User: The target is the ribonuclease P protein component from Gammaproteobacteria: MLGFTKRSRLLNACDYQAVFAGPTARASHPNILLLARSNDLGCPRLGLVIAKKNVRQACQRNRIKRVIRESFRHQQDYIGSIDVIVLARRNLDQLSNPELFQLLSKQWRRLHKSQNKHDKADRISAQS

The starting antibody Fv is: VH: QVQLVQSGAEVKKPGSSVKVSCKASGGSFSDQIISWVRQAPGQGLEWMGGIIPILRIGNYAQKFQGRVTITADESTSTAYMELSSLRSEDTAVYYCARDDTYGDSPNALEVWGQGTMVTVSS VL: QSVLTQPPSVSGAPGQRVTISCTGGNSNIGAGYDVHWYQQLPGAAPKLLIYGNNKRPSGVPDRFSGSQSGTSASLAITGLQADDEADYYCQSADKKTASLFFGGGTQLTVL

The two are predicted to dock like this:
């Protein structure tokens, strides 16, 4: 079982670029955007884009990063073998920690459905 | 309603460069991937590359690597595509396009600019 | 050559059904990347017609439909109308090249 370590993070611009160049799944919400691409690592990796223009206060950016990382850590086996970038949108910092955990849980489910489509492409008749 | 408005037509000589602008209005800009697609006369659509403005990271088709630079200015909600060392084969309509669909299917180009004709002739 | 292959042309009479194929491979459609379809009327920018293999954007009538199986996709147009005369492109992504690709395009003629 992997925690949130260096192996669980997108490390450089090339890692981020690979997700943007060919995402296999997306979960879009007014306050948060998730982009994902399948990997061959057997575990998920996480990248964060919490820009000051979208979350002005540094304490709020740090809170949101911590909640996202914690949510990711608890969901690793469910998320599967994908590289995920989580991007903050306007007003994400207005959500409380419970609300943010609930939102992220929904987004992980949406990404899992997209990954399930990818993992099970030849089972079209069973997965309408 | 999201709209993409491109700069006007250009006539260029071989060996020069062209920079086409694409101004977005309506909706978000910074976290939307903007792609550039060209179409030579009588030919099909060809993806050139794209950018996500908030990271300023461009991605380019192999054919154009080294000749194309895609940039974005968040303050004006404008993306740019610059193609250098122009040849007559680069004569085409250049489109910007963006994924503006809801749902969980990425890479769909829902919103298109009007196109910018670039003519390369001596 | 395009990594996505389409027939160069198809035709049909008004009211008929036509289909346009899009054949890819294991690094694109076969790797689970969705297929999107575009209509391009003469002199116009392309317009998104089908996304996510089989979903229609708002304003696209239900006589346009898409499907995907294995490494191939198909666009079907029923109740063919004169205004459907256009070029049609499929588009997907490719895992190996990390790029988006369009098919070569199909010219639809309404007889």
């Amino acid at each position: 079982m992997l925690g949130f370590t260096k192996r669980s993070r997108l490390l450089n611009a090339c890692d981020y670029q690979a997700v943007f160049a060919g995402p296999t799944a997306r979960a879009s919400h007014p306050n948060i955007l998730l982009l994902a691409r399948s990997n061959d690592l057997g575990c998920p990796r996480l990248g964060l884009v919490i820009a000051k223009k979208n979350v002005r206060q540094a304490c709020q950016r740090n809170r949101i990063k911590r909640v996202i990382r914690e949510s990711f850590r608890h969901q690793q086996d469910y998320i599967g073998s994908i590289d995920v970038i989580v991007l903050a949108r306007r007003n994400l910092d207005q959500l409380s920690n419970p609300e943010l955990f609930q939102l992220l849980s929904k987004q992980w489910r949406r990404l899992h459905k997209s990954q399930n489509k990818h993992d099970k492409a030849d089972r079209i008749s069973a997965q309408s | 309603q999201v709209q993409l408005v491109q700069s006007g037509a250009e006539v260029k000589k071989p060996g020069s460069s062209v920079k086409v602008s694409c101004k977005a209005s309506g909706g978000s800009f910074s976290d939307q991937i903007i792609s550039w697609v060209r179409q030579a006369p009588g030919q099909g659509l060809e993806w050139m590359g794209g950018i996500i403005p908030i990271l300023r990271i461009g991605n380019y088709a192999q054919k154009f690597q080294g000749r194309v630079t895609i940039t974005a200015d968040e303050s004006t909600s404008t993306a740019y595509m610059e193609l250098s060392s122009l040849r007559s084969e680069d004569t085409a309509v250049y489109y910007c396009a963006r994924d503006d669909t809801y749902g969980d299917s990425p890479n769909a180009l829902e919103v298109w600019g009007q196109g910018t004709m670039v003519t390369v002739s001596s | 050559q395009s990594v996505l292959t389409q027939p160069p042309s198809v035709s049909g009479a008004p009211g008929q059904r036509v289909t346009i194929s899009c054949t890819g491979g294991n690094s694109n459609i076969g790797a689970g990347y969705d297929v999107h379809w575009y209509q391009q009327l003469p002199g116009a920018a392309p317009k998104l017609l089908i996304y996510g293999n089989n979903k229609r954007p708002s304003g696209v009538p239900d006589r346009f439909s898409g499907s995907q199986s294995g490494t191939s996709a198909s666009l079907a147009i029923t109740g063919l109308q004169a205004d459907d005369e256009a070029d049609y492109y499929c588009q997907s992504a490719d895992k190996k090249t990390a790029s988006l690709f369009f098919g070569g395009g199909t010219q639809l003629t309404v007889l």

Where do they meet?

Advisor: The heavy chain covers a hydrophobic patch around target Phe20 and Val49 and forms salt bridges to target Arg26, Lys53, Arg89 and Arg110. The light chain reaches target Gly22 and Lys117, among others. Numbering runs sequentially along each chain. All structures and outcomes here are computed predictions, with no laboratory measurement behind them.

User: What does heavy Q32D do?

Advisor: It is predicted to bind far more weakly than the start. Heavy Gln32 in CDR-H1 only grazes target Arg89, and aspartate finds no lasting partner. The contacts don't explain so large a drop.

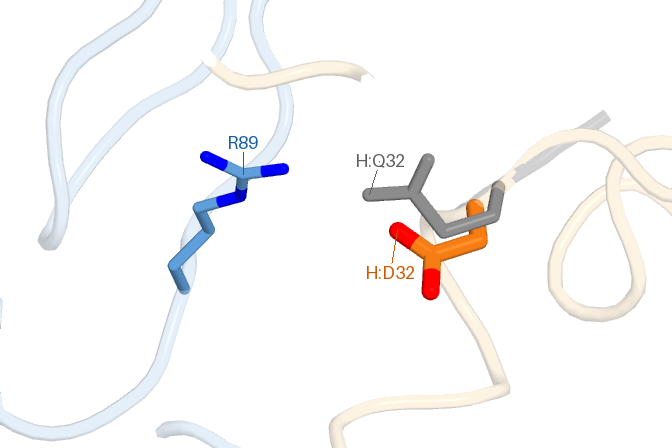
Heavy Q32D beside target Arg89, with the old side chain gray, the new one orange and target residues blue. These views use one predicted model apiece and draw its polar contacts as dashes; only those that persist from model to model count as bonds in the text.

User: And heavy I57W/D104W?

Advisor: The calculation disfavors this variant. In a different pose, heavy residue 57 in CDR-H2 leaves target Gln17 for Leu11, Asn12 and Ala13. Heavy residue 104 in CDR-H3 trades its salt bridge with target Arg110 for contact with Arg26. Neither tryptophan can be blamed separately.

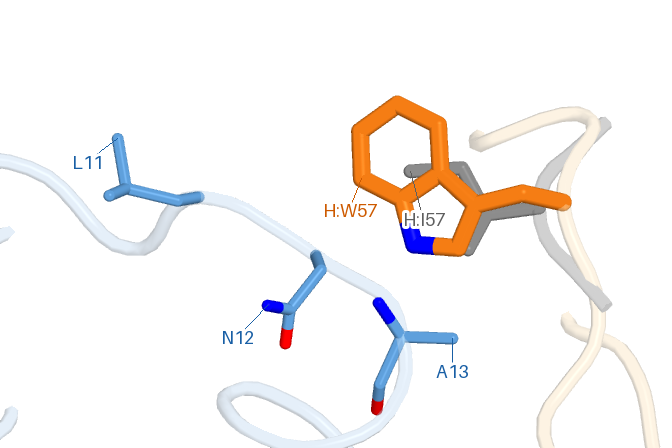
Heavy I57W with target Leu11, Asn12 and Ala13, the old binder overlaid on the new pose.

User: What about light A31G/D34N?

Advisor: Predicted binding is weaker. In CDR-L1, light residue 31 has no stable contact either way, while the neutral Asn34 gives up aspartate's salt bridge to target Lys117. That loss may matter, though it isn't tested alone.

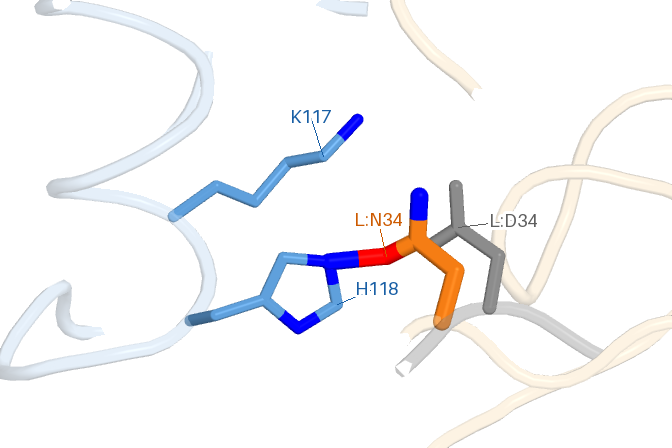
Light D34N with target Lys117 and His118.

User: How does heavy I52M fare?

Advisor: It is predicted to bind more tightly and becomes the current lead. Heavy Ile52 in CDR-H2 rests against target Phe20; methionine keeps that contact and adds Leu35 and Leu87. Its longer, flexible side chain probably fits this hydrophobic patch better.

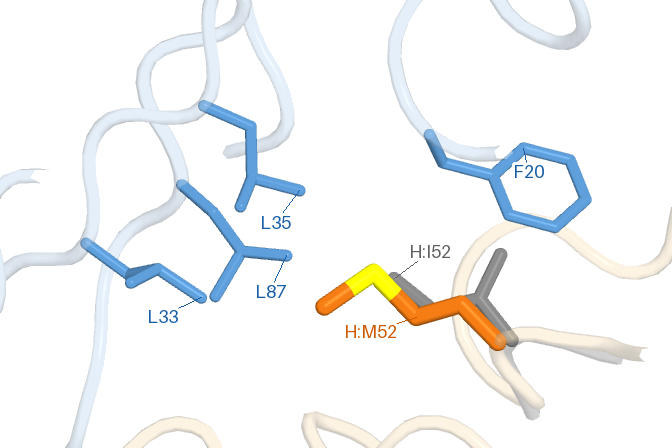
Heavy I52M with target Phe20, Leu33, Leu35 and Leu87.

User: What if heavy G58T is added?

Advisor: The variant is inferior to the current lead by the score. The backbone hydrogen bond to target Gln17 survives, but nearby packing rearranges: heavy Leu55 loses target Phe20 while heavy Ile33 gains it. A branched residue may disturb a loop shape that glycine allows.

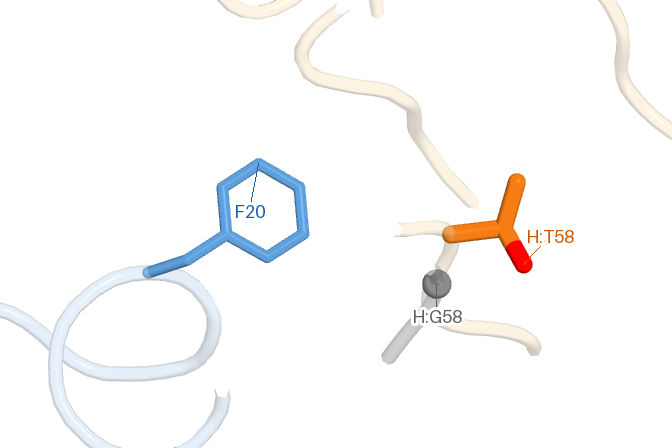
Heavy G58T with target Phe20.

User: And heavy T101F?

Advisor: The predicted effect is strongly negative. Heavy Thr101 in CDR-H3 lies against target Arg26 and Leu33 and hydrogen-bonds to Ser28 and Arg89. Phenylalanine instead meets target Phe20, Val49 and Leu87, the pose shifts, and heavy Asp31 loses its salt bridge to target Arg89. The new packing apparently cannot replace the polar network.

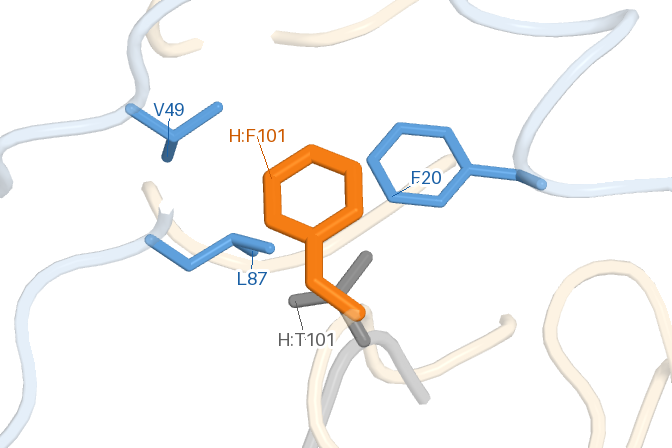
Heavy T101F with target Phe20, Val49 and Leu87, the old binder overlaid on the new pose.

User: What comes of heavy G103S/S105V?

Advisor: Predicted binding is stronger, so both mutations join the current lead. Both CDR-H3 positions hydrogen-bond to target Arg26 through their backbones, before and after, so the contacts don't explain the gain. A stiffer loop is one possibility.

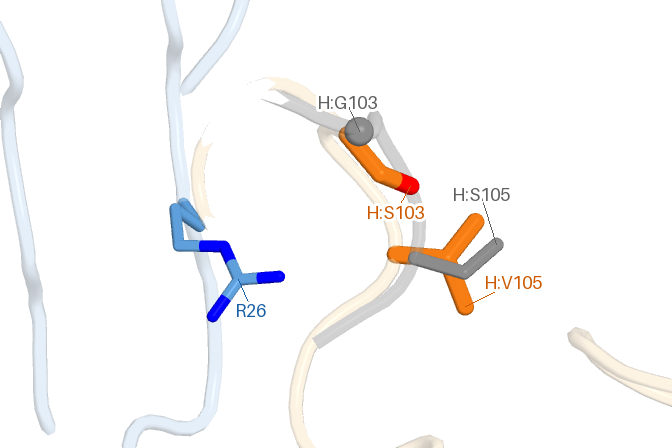
Heavy G103S/S105V with target Arg26.

User: Does heavy D100N matter?

Advisor: Predicted binding is about the same, and the mutation isn't kept. Either residue bonds to target Arg26 through its backbone, which suggests the charge here is dispensable.

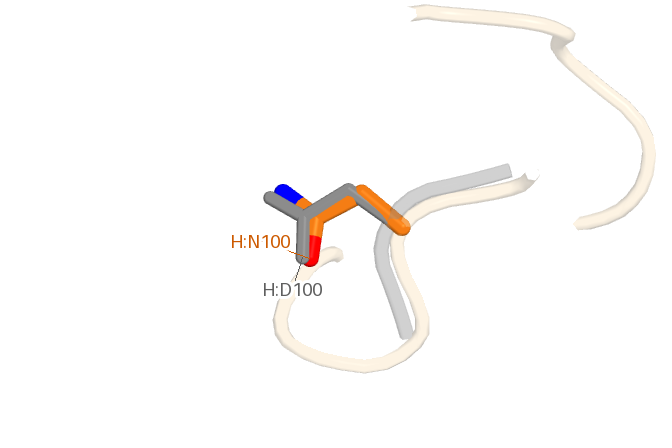
Heavy D100N, with no target residue near enough to draw.

User: How about heavy D104P with light A31G?

Advisor: The predicted effect is neutral, so the current lead stays. Heavy Asp104 bonds to the backbone of target Ser28 and pairs with Arg110, whereas proline merely brushes Arg26. Light Gly31 gains a backbone hydrogen bond to target His118, which might offset those losses.

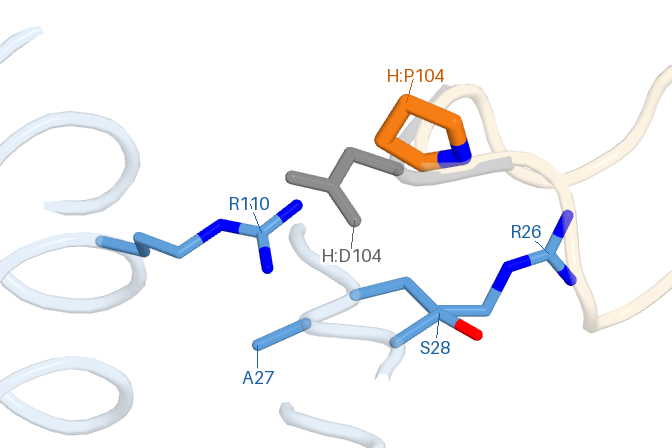
Heavy D104P with target Arg26, Ala27, Ser28 and Arg110.

User: And heavy D104I?

Advisor: It is predicted to bind much more weakly. Isoleucine loses the bonds to target Ser28 and Arg110 and makes no lasting contact, while heavy Thr101 loses its backbone bond to target Arg89. Since the proline variant is tolerated, lost charge is unlikely to be the whole reason; loop shape may contribute.

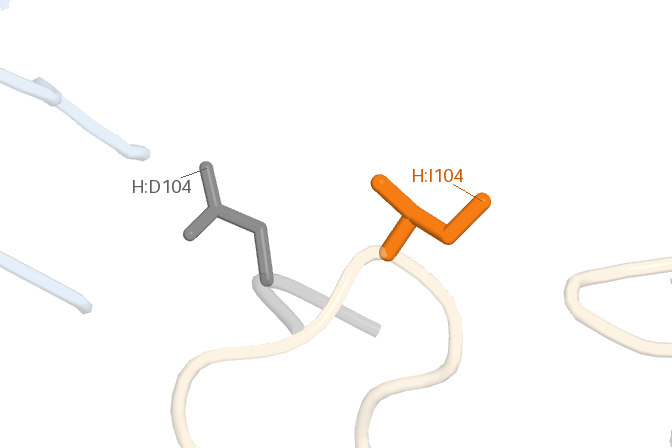
Heavy D104I, the old binder overlaid on the new pose, with no target residue near enough to draw.

User: What does heavy L55Y give?

Advisor: It is about level by the score and isn't adopted. This CDR-H2 position keeps target Phe20 and exchanges Val49 for Tyr16, while its neighbors shed some packing. The trade appears even.

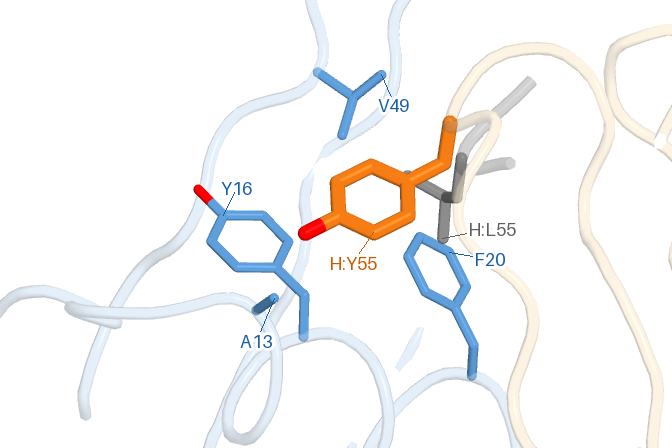
Heavy L55Y with target Ala13, Tyr16, Phe20 and Val49.

User: What about light Y33Q/K96R?

Advisor: Predicted binding is essentially unchanged, and neither mutation is kept. Light Gln33 still touches target Pro23 but lacks tyrosine's contact with Thr24 and its bond to the Gly22 backbone. Light residue 96 in CDR-L3 loses a glancing contact with target Arg37. These contacts seem peripheral.

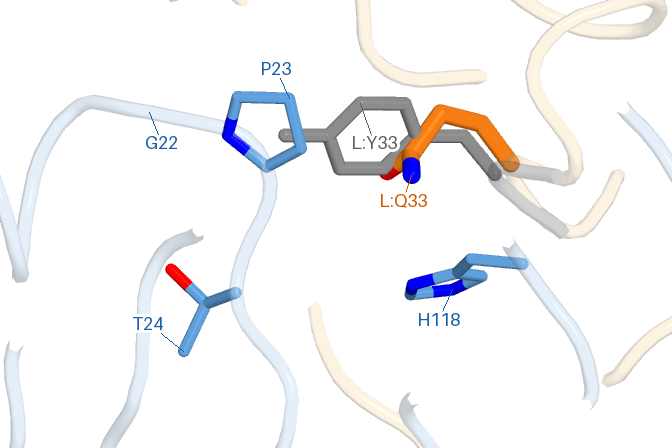
Light Y33Q with target Gly22, Pro23, Thr24 and His118.

User: And heavy I54W with light A98I?

Advisor: The pair is disfavored by the calculation. Heavy residue 54 moves from target Ala51 to Lys53, Leu87 and Arg89, and light Ile98 settles against target Ala18 and Ala21, which alanine only skims. Heavy Met52, Ile57 and Asn59 each lose some packing, so the added bulk may unseat CDR-H2.

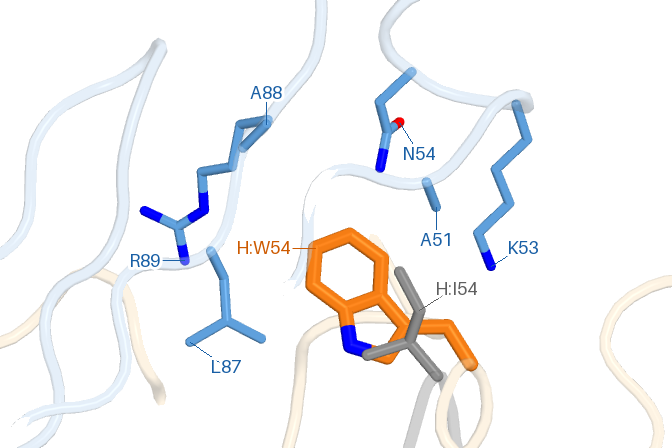
Heavy I54W with target residues including Ala51, Lys53, Leu87 and Arg89.

User: How does heavy M52E/Y102D do?

Advisor: Predicted binding is far weaker. Heavy Glu52 keeps target Phe20 but loses Leu35 and Leu87. Heavy Asp102 replaces tyrosine's packing against target Arg89 with a salt bridge. Placing a charge in the hydrophobic patch is plausibly costly, but either mutation could contribute.

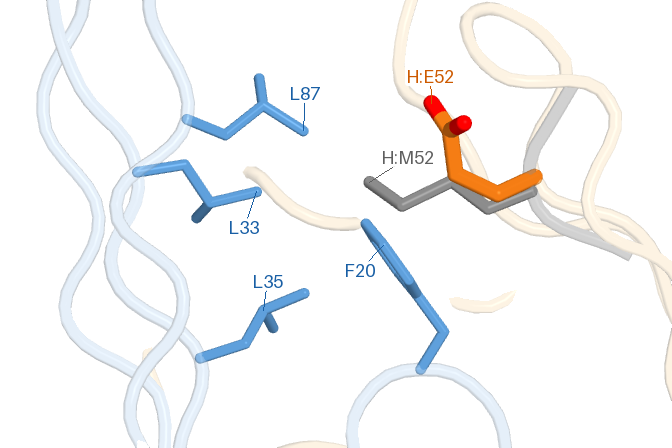
Heavy M52E with target Phe20, Leu33, Leu35 and Leu87.

User: And heavy D99Y?

Advisor: It is far inferior by the score. Tyrosine touches and hydrogen-bonds to target Arg26, but aspartate's salt bridge is gone, and heavy Thr101 and Pro106 lose their packing against that arginine. The small acid probably holds it in place for the rest of CDR-H3.

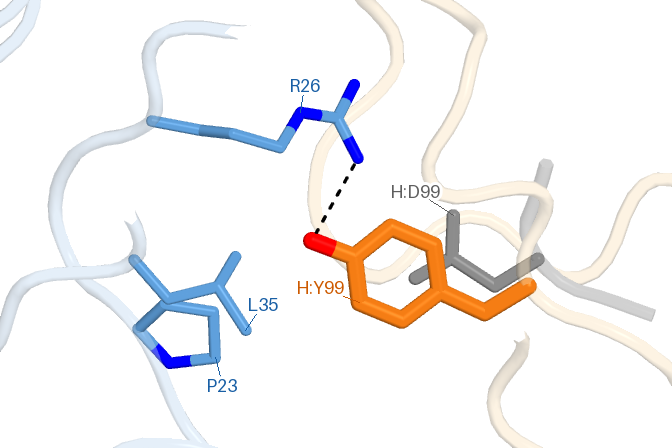
Heavy D99Y with target Pro23, Arg26 and Leu35.

User: What about heavy I57L/P106L?

Advisor: The predicted effect is positive, making this the current lead. Heavy residue 57 moves from target Ala13 and Gln17 to the aromatic Tyr16 and Phe20. Heavy Leu106 keeps proline's contacts with target Pro23 and Arg26 and adds Thr24 and Ala25. Better nonpolar fit at either site could explain the gain, although heavy Met52 loses target Leu35 and Leu87.

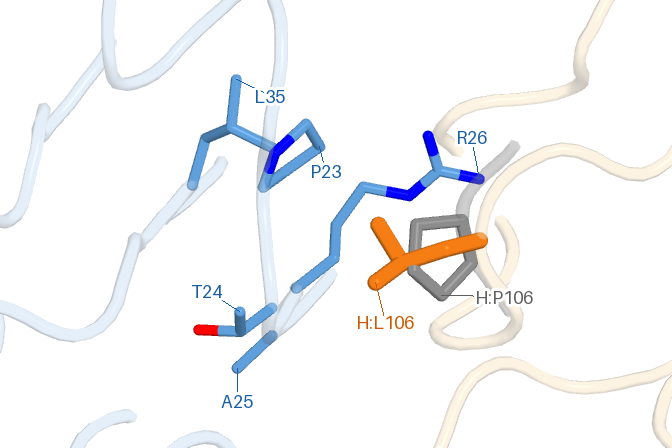
Heavy P106L with target Pro23, Thr24, Ala25, Arg26 and Leu35.

User: Which design is best overall?

Advisor: The one carrying heavy I52M/I57L/G103S/S105V/P106L, which is predicted to bind far more tightly than the start, with a confidently modelled interface. Its sequence is: VH: QVQLVQSGAEVKKPGSSVKVSCKASGGSFSDQIISWVRQAPGQGLEWMGGIMPILRLGNYAQKFQGRVTITADESTSTAYMELSSLRSEDTAVYYCARDDTYSDVLNALEVWGQGTMVTVSS VL: QSVLTQPPSVSGAPGQRVTISCTGGNSNIGAGYDVHWYQQLPGAAPKLLIYGNNKRPSGVPDRFSGSQSGTSASLAITGLQADDEADYYCQSADKKTASLFFGGGTQLTVL

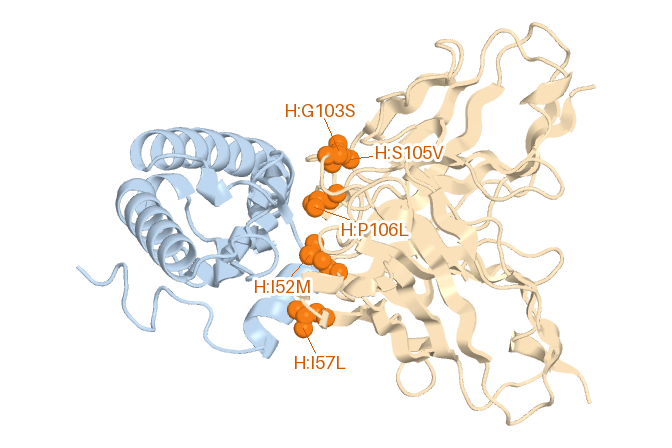
The final complex, with the target pale blue, the binder pale orange and side chains that differ from the start as orange spheres.

User: What does this target want from a binder?

Advisor: The predictions favor hydrophobic side chains around target Phe20, supplied by heavy Met52, Leu55 and Leu57, with tyrosine tolerated at 55 and glycine preferred over threonine at 58. Around target Arg26, Ser28, Arg89 and Arg110, they favor a polar CDR-H3 network: an acid at heavy 99, the small Thr101 and Asp104, though proline there is tolerated alongside light A31G. Heavy Ser103 with Val105, and Leu57 with Leu106, are supported only as pairs.

They argue against aromatics at heavy 99 or 101, isoleucine at heavy 104 and aspartate at heavy 32. Paired mutations also suggest avoiding charge at heavy 52, tryptophan at heavy 54, 57 or 104, and removal of the acid at light 34.